# Nanobody design against a Thermoprotei PIN domain protein

The target is a PIN domain-containing nucleic acid-binding protein from Thermoprotei.

Target sequence: MRVVVDASVVVKWAVPEPYSQEARKLRNDHLLGRVKAVAPPCLWLEVASALREYVIRGVLPNDKALTAAELLYQTEVEIEEVDPRQVLATALKHGVTTYDAAYVYLAEKHNTLLYTADEKLLKHPKARHIKDY

Starting nanobody, numbered sequentially rather than by an antibody scheme: QVQLQESGGGLVQAGGSLRLSCTYSGQISRIALIGWFRQAPGKERETVATIFNFDGDIQYADAVKGRFTISRDNAKDTVYLEMNSLKPEDTAVYYCASVDGRGKGPGVSNWGQGTQVTVSS

In silico complex, binder last:
Amino acid sequence: MRVVVDASVVVKWAVPEPYSQEARKLRNDHLLGRVKAVAPPCLWLEVASALREYVIRGVLPNDKALTAAELLYQTEVEIEEVDPRQVLATALKHGVTTYDAAYVYLAEKHNTLLYTADEKLLKHPKARHIKDY
Amino acid sequence: QVQLQESGGGLVQAGGSLRLSCTYSGQISRIALIGWFRQAPGKERETVATIFNFDGDIQYADAVKGRFTISRDNAKDTVYLEMNSLKPEDTAVYYCASVDGRGKGPGVSNWGQGTQVTVSS
Repeated sequence: MRVVVDASVVVKWAVPEPYSQEARKLRNDHLLGRVKAVAPPCLWLEVASALREYVIRGVLPNDKALTAAELLYQTEVEIEEVDPRQVLATALKHGVTTYDAAYVYLAEKHNTLLYTADEKLLKHPKARHIKDY
Repeated sequence: QVQLQESGGGLVQAGGSLRLSCTYSGQISRIALIGWFRQAPGKERETVATIFNFDGDIQYADAVKGRFTISRDNAKDTVYLEMNSLKPEDTAVYYCASVDGRGKGPGVSNWGQGTQVTVSS
């Protein structure tokens, strides 16, 4: 079973935050092959950006952020290239940014769920809050 | 490649305790997840308990919560399963297993040979 994940979920695999327990259940299901976590290519830059924010806010030491990024890459979330024209069409249809539309597009393409902790994405019919995993 | 070797299985009375050990060697820096799995006769292999390598996050199957404890000794490259309040339904072959972070896809990368645990009533 494929599921789409965004950076708000993936960061919780290495950083304790609200709903980390549910996110970590998905991580283990992915690592064990019970689900296939899929994301567009922008995922890893968004994860890096989130880890950087934790360092700036004093939540996470610099060396721990670098180690976390390495281990999160090692989980090998399946990166699926997206057609920019299809992503633009999706963004216009749903009134979302093109970066958010990449995740929504993949969920629609595979007829599957997008798990997220980002409240803005929950308006989409394929989106589910990670707390419900 | 990671090599895994289990020990500590055996026969025990219901209500009893048993400690399993698993030593791991080889390319151990590749391990993303390590833990214990079991397969009872006529059933599919199921997860018992796992440790995520990065931060030591532990997850248990519901059936063993409060009775089993997974732990890891990094100095000895060994993962343990402390099994208490054992029940006949815990009878199974127990496997140590690991998932490589940069492997060839999701799924268990390395299995041990298994150790039999039998719980008599």

All structures and outcomes described here are computed predictions, and none has been measured.

## 1. I31->E

Replacing I31 with glutamate in the binder's CDR1 gives higher predicted affinity. The isoleucine has no lasting contact with the target, whereas E31 rests against target L71, Q74 and T75. A longer side chain with a polar tip may suit this partly polar stretch of helix.

Other contacts shift too. Binder Q59 gains a hydrogen bond to the backbone of target R24, and binder V99 moves from target L31 to L32. Binder T50 loses its hydrogen bond to target N28, and binder F54 leaves target A68. The replacement is carried forward.

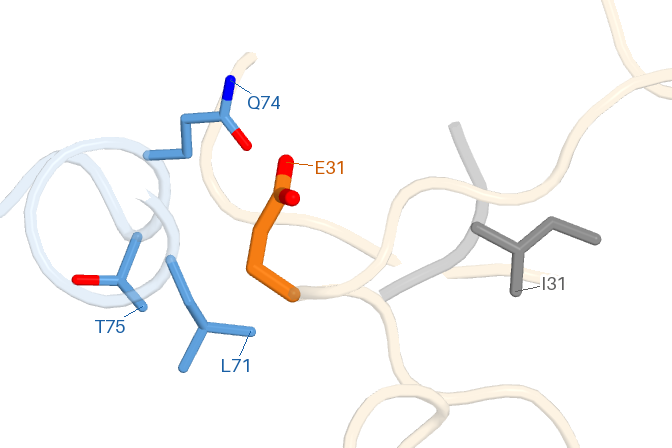
I31->E beside target L71, Q74 and T75, with the old binder laid onto the new pose, the old side chain in gray, the new one in orange and target residues in blue. In every panel, a dashed line is a polar contact in that particular model; the description keeps to bonds found in a majority of the models.

## 2. V99->T

With V99->T in CDR3, predicted affinity is higher than for the best design so far. Valine contacts only target L32, while threonine lies against both L31 and L32. The backbone of binder G105 also gains a hydrogen bond to target E76. Threonine has nearly the shape of valine, so its hydroxyl may help the loop settle without adding bulk. This mutant becomes the best design so far.

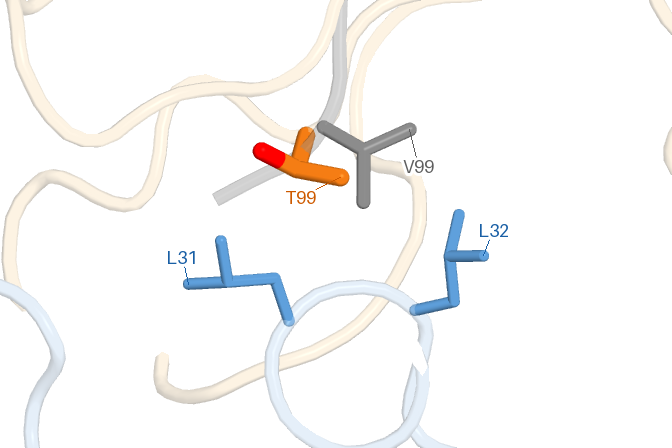
V99->T with target L31 and L32.

## 3. R30->G and E31->H

The CDR1 pair R30->G and E31->H leaves predicted affinity about the same. Binder R30 only grazes target T67, E70 and L71, and glycine keeps a faint contact with L71. Binder H31 still lies against target L71 and Q74, giving up T75 but adding a hydrogen bond to Q74. The replacements may each be neutral or may offset one another, and neither is kept.

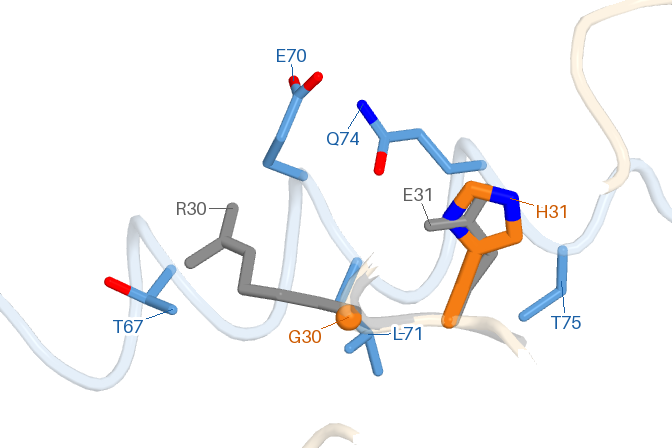
R30->G and E31->H near target T67, E70, L71, Q74 and T75.

## 4. G107->Y

Predicted affinity is lower when G107 in CDR3 becomes tyrosine. Either residue makes a backbone-to-backbone hydrogen bond with target L31, and the ring adds no new contact. The contacts do not explain the drop, though the loop may favor glycine's flexibility. G107 stays.

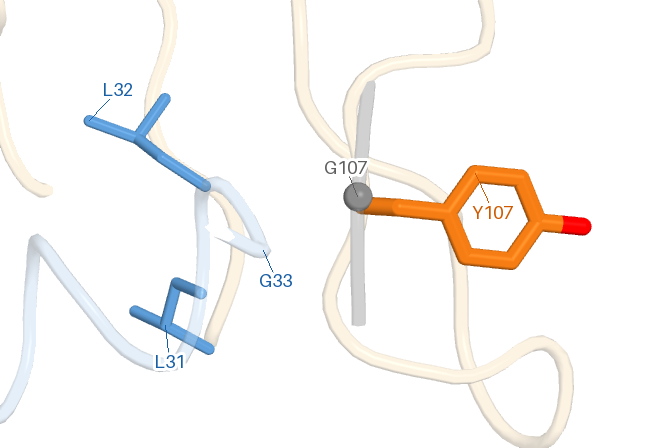
G107->Y beside target L31, L32 and G33.

## 5. F52->L

The CDR2 replacement F52->L makes predicted affinity much lower. The phenylalanine sits against target R27, L31 and L71, while leucine only brushes R27 and L31. Binder Q59 also loses its packing against target N28. Leucine is still hydrophobic, so the likely problem is shape: it lacks the reach and flat face that let the ring span these residues. The best design so far keeps F52.

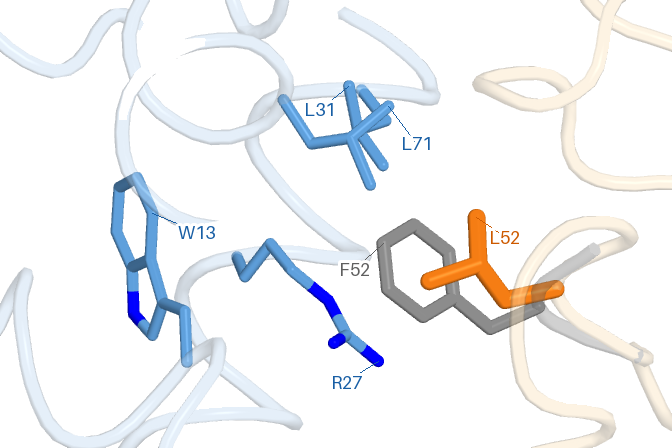
F52->L among target W13, R27, L31 and L71.

## 6. F52->L and G105->N

Combining F52->L with G105->N in CDR3 gives much lower predicted affinity than the best design so far. Binder L52 retains only a glancing contact with target R27, and N105 loses the backbone hydrogen bond that glycine makes to target E76.

The CDR3 contacts rearrange: binder G103 forms a backbone hydrogen bond with target T75, and binder K104 engages target E76. Meanwhile binder P106 leaves target H30 and L31, and binder Q59 no longer rests on target N28. F52->L causes a large drop alone, so the asparagine's share cannot be read from this mutant. Both replacements are dropped.

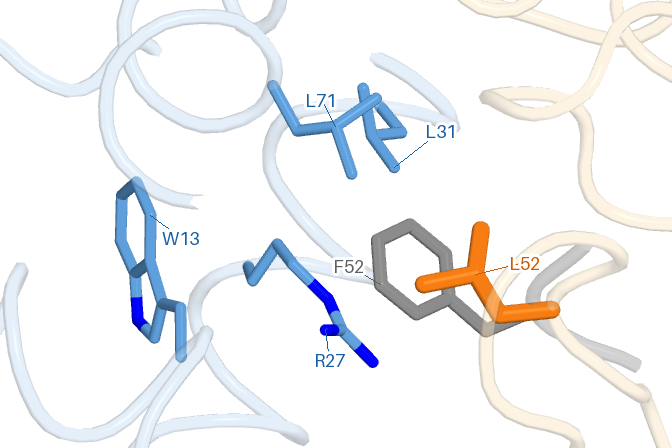
The F52->L replacement with target W13, R27, L31 and L71.

## 7. F52->L and F54->Y

For the CDR2 mutant carrying F52->L and F54->Y, predicted affinity is much lower. Binder L52 again only skims target R27 and L31, and the packing of binder Q59 against target N28 is lost. Y54 meets target L71 just as F54 does, and binder R30 now leans on L71 too. The tyrosine does not make up for the missing ring at position 52, although its own effect is not isolated. Neither replacement is adopted.

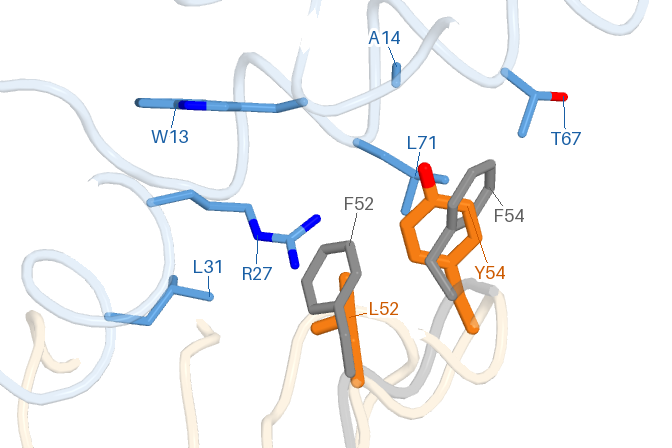
F52->L and F54->Y with target W13, A14, R27, L31, T67 and L71.

## 8. D57->E

Lengthening D57 in CDR2 to glutamate leaves predicted affinity essentially unchanged. Aspartate forms salt bridges with target R24 and R27, while glutamate pairs with R27 alone. A negative charge near these arginines may matter more than its exact placement. The best design so far retains D57.

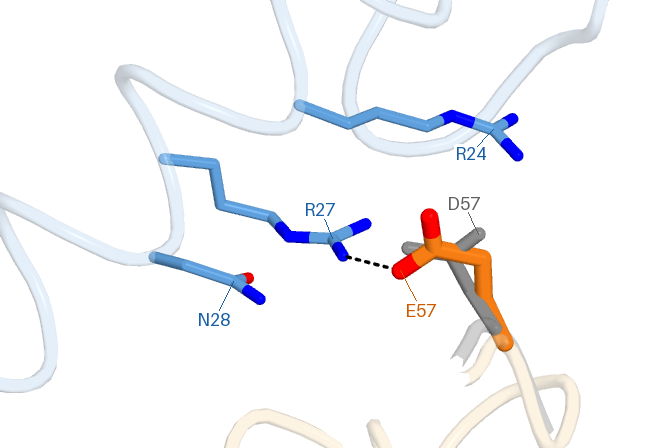
D57->E facing target R24, R27 and N28.

## 9. G105->E

G105->E in CDR3 results in lower predicted affinity. The glycine's backbone hydrogen bond to target E76 disappears, and the glutamate finds no stable partner. Binder R102 and K104 contact target E76 instead, and binder G103 bonds to the backbone of target T75.

Packing is lost between binder P106 and target H30 and L31, and between binder Q59 and target N28. A side chain at position 105 probably pushes the loop into a less favorable arrangement. The mutant is set aside.

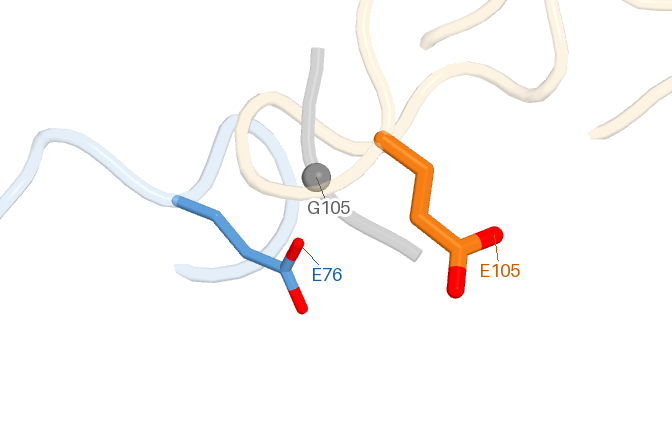
G105->E near target E76.

## 10. F54->L

When F54 in CDR2 becomes leucine, predicted affinity is much lower. Leucine still contacts target L71, but binder F52 no longer does, and binder Q59 stops resting against target N28. This suggests that the ring at position 54 helps position F52, in addition to touching the target itself. F54 is retained.

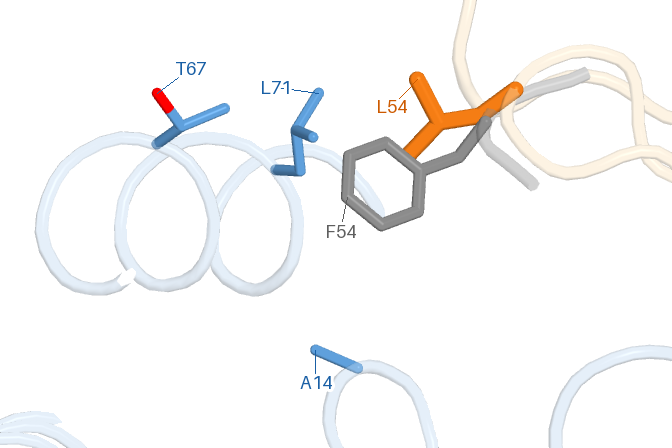
F54->L beside target A14, T67 and L71.

## 11. G105->L

The G105->L mutant has lower predicted affinity than the best design so far. Leucine trades the backbone hydrogen bond to target E76 for contact with target L32 and G33. Binder P106 comes away from target H30 and L31, and binder G107 loses its backbone hydrogen bond to target L31. The new packing apparently does not repay the disturbance to the loop. Since charged and hydrophobic replacements both fall short, the cost seems to lie in having a side chain here, and G105 stays.

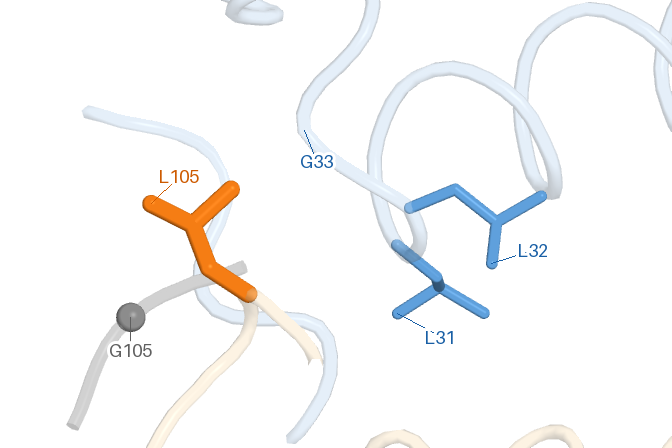
G105->L with target L31, L32 and G33, the old binder laid onto the new pose.

## 12. R30->H and T99->V

Pairing R30->H in CDR1 with T99->V in CDR3 yields lower predicted affinity. Binder R30 lightly touches target T67, E70 and L71, and the histidine just reaches L71. Valine makes only marginal contact with target L31 and L32, where threonine sits closely. Binder G105 loses its hydrogen bond to target E76, while binder R102 gains one to target Q74.

The result agrees with the advantage of threonine in mutant 2, but the histidine may also contribute. Neither replacement is carried forward.

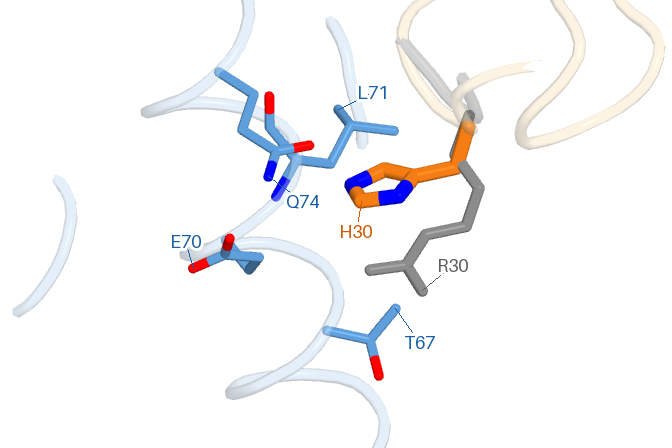
R30->H near target T67, E70, L71 and Q74.

## 13. L33->S

Predicted affinity is much lower with L33->S in CDR1. Binder L33 nestles against target N28, L31 and L32. The serine mutant cannot be placed reliably on the target, so its contacts are unknown. A small polar side chain probably leaves the target's leucines poorly covered, removing a hydrophobic anchor. The binder keeps L33.

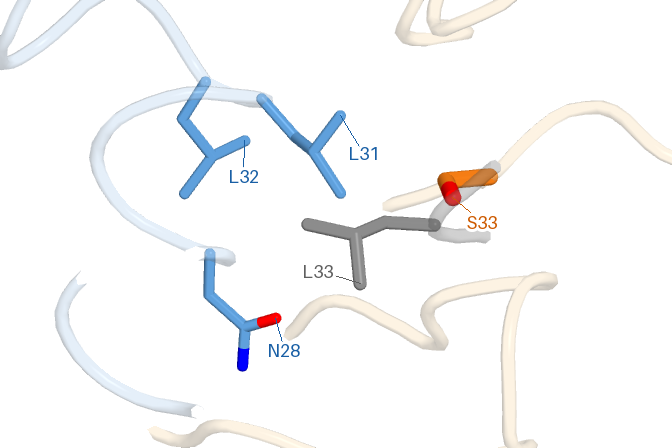
L33->S with target N28, L31 and L32.

## 14. F54->I

Putting isoleucine in place of binder F54 leads to much lower predicted affinity. As with leucine, position 54 keeps its contact with target L71 while binder F52 loses its own. Both branched aliphatic residues fare poorly, which points to a need for the ring's size or shape beyond simple hydrophobicity. The best design so far is unchanged.

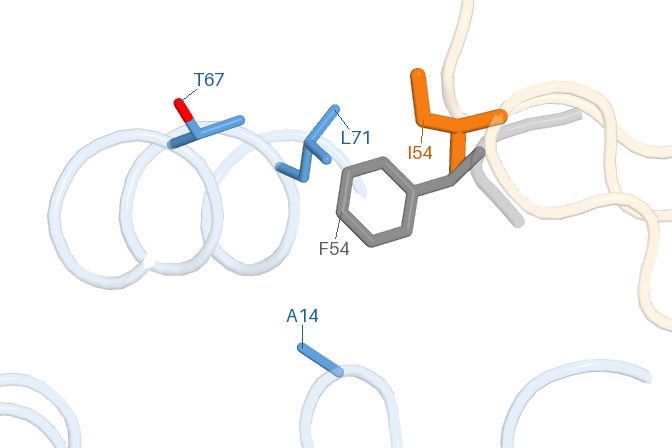
F54->I beside target A14, T67 and L71.

## 15. G105->N

On its own, G105->N gives lower predicted affinity. Asparagine loses glycine's backbone hydrogen bond to target E76 and makes no persistent contact. Binder R102 now forms a salt bridge with E76, and binder G103 bonds to the backbone of target T75. However, binder F52, Q59 and P106 lose packing against target L31, N28 and H30, respectively.

Even a modest polar side chain seems to reroute the loop, supporting the idea that this position needs glycine's small size or backbone freedom. The replacement is not kept.

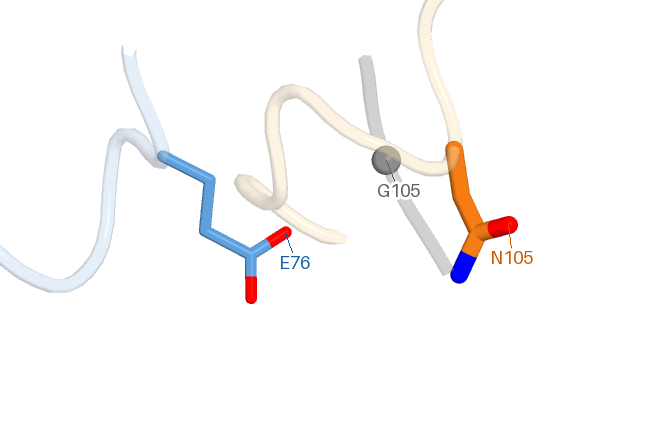
G105->N near target E76.

## 16. T99->F

With T99->F in CDR3, predicted affinity is much lower. Threonine contacts target L31 and L32, whereas phenylalanine contacts only L32, and binder Q59 loses its packing against target N28. The ring is probably too bulky for a site that accepts valine and favors the similarly sized threonine. T99 remains.

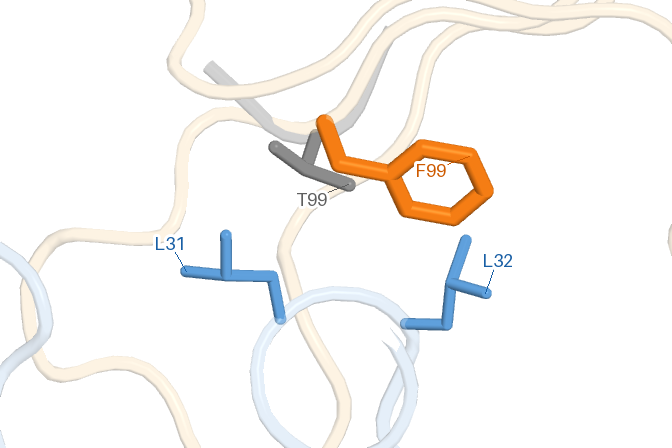
T99->F with target L31 and L32.

## 17. I28->L and R30->S

Together, I28->L and R30->S in CDR1 give higher predicted affinity. Neither isoleucine nor leucine at binder position 28 holds a contact with the target. Binder R30 grazes target T67, E70 and L71, while serine brushes only L71.

These contacts do not account for the gain. The loop's own shape may be involved, but neither replacement can be credited alone. Both are carried forward into the best design so far.

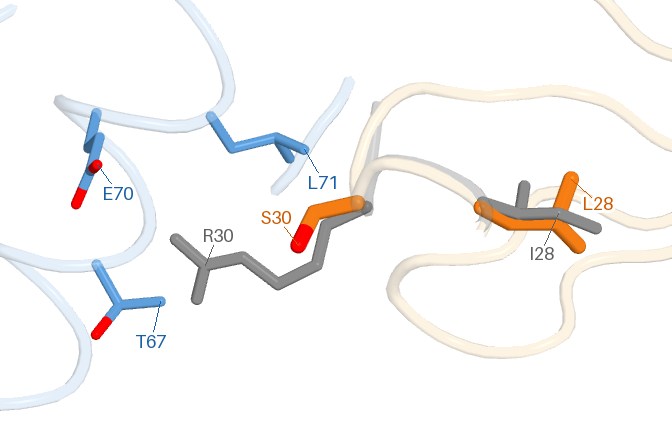
I28->L and R30->S with target T67, E70 and L71.

## 18. F52->L

Made in the binder that now carries L28 and S30, F52->L again gives much lower predicted affinity. Close contact with target R27, L31 and L71 shrinks to a light touch on R27 and L31. Binder Q59 also loses its hydrogen bonds to target N28 and the backbone of R24. The altered CDR1 does not appear to ease the need for the ring, and F52 is kept.

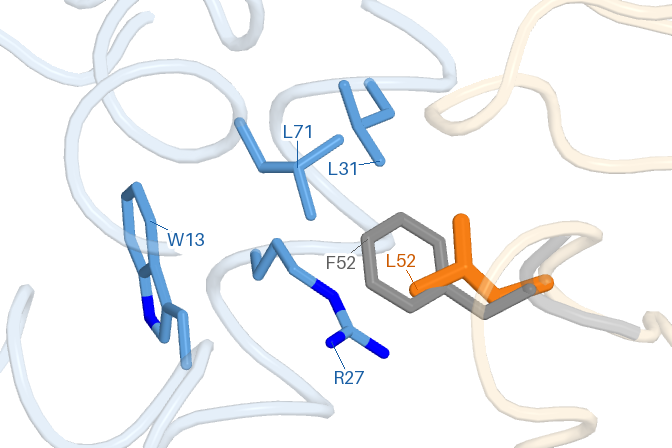
F52->L among target W13, R27, L31 and L71.

## Final design

The best design overall is mutant 17, which carries I28->L, R30->S, I31->E and V99->T. Its predicted affinity is much higher than that of the starting nanobody, and its interface is modelled with confidence.

Final sequence: QVQLQESGGGLVQAGGSLRLSCTYSGQLSSEALIGWFRQAPGKERETVATIFNFDGDIQYADAVKGRFTISRDNAKDTVYLEMNSLKPEDTAVYYCASTDGRGKGPGVSNWGQGTQVTVSS

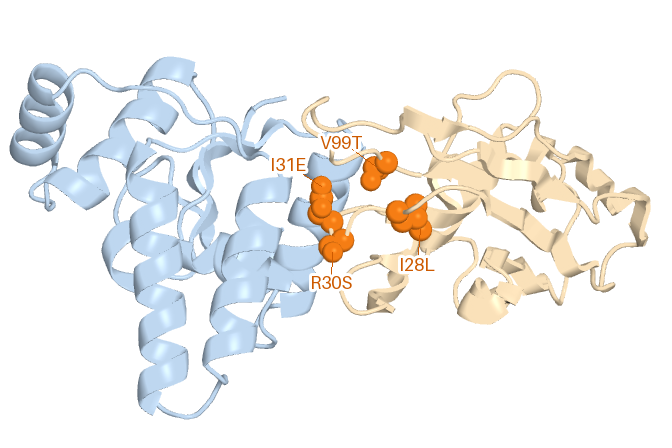
The whole final complex, with the target in pale blue, the binder in pale orange and side chains that differ from the start as orange spheres.

## What this target wants from a binder

The predictions favor hydrophobic cover over target L31, L32 and L71, supplied by leucine at binder position 33 and phenylalanines at 52 and 54. Beside this patch, binder D55 and D57 pair with target R24, and D57 also with R27; glutamate is tolerated at 57. Binder F37, T47 and Q59 meet target L32, R34 and N28, respectively, though these binder positions and D55 are untested.

In CDR3, the predictions favor a compact threonine at 99 and glycines at 105 and 107. The glycine backbones bond to target E76 and L31 while binder P106 rests on target H30 and L31. In CDR1, glutamate at 31 is preferred to isoleucine and reaches target Q74, and binder L28 and S30 are favored as a pair.

The replacements to avoid, on these predictions, are aliphatic substitutes for the rings at 52 and 54, serine at 33, a bulky ring at 99 or 107, and side chains at 105. New contacts made by a rearranged CDR3 are not enough to raise predicted affinity when they come with lost packing around target H30 and L31.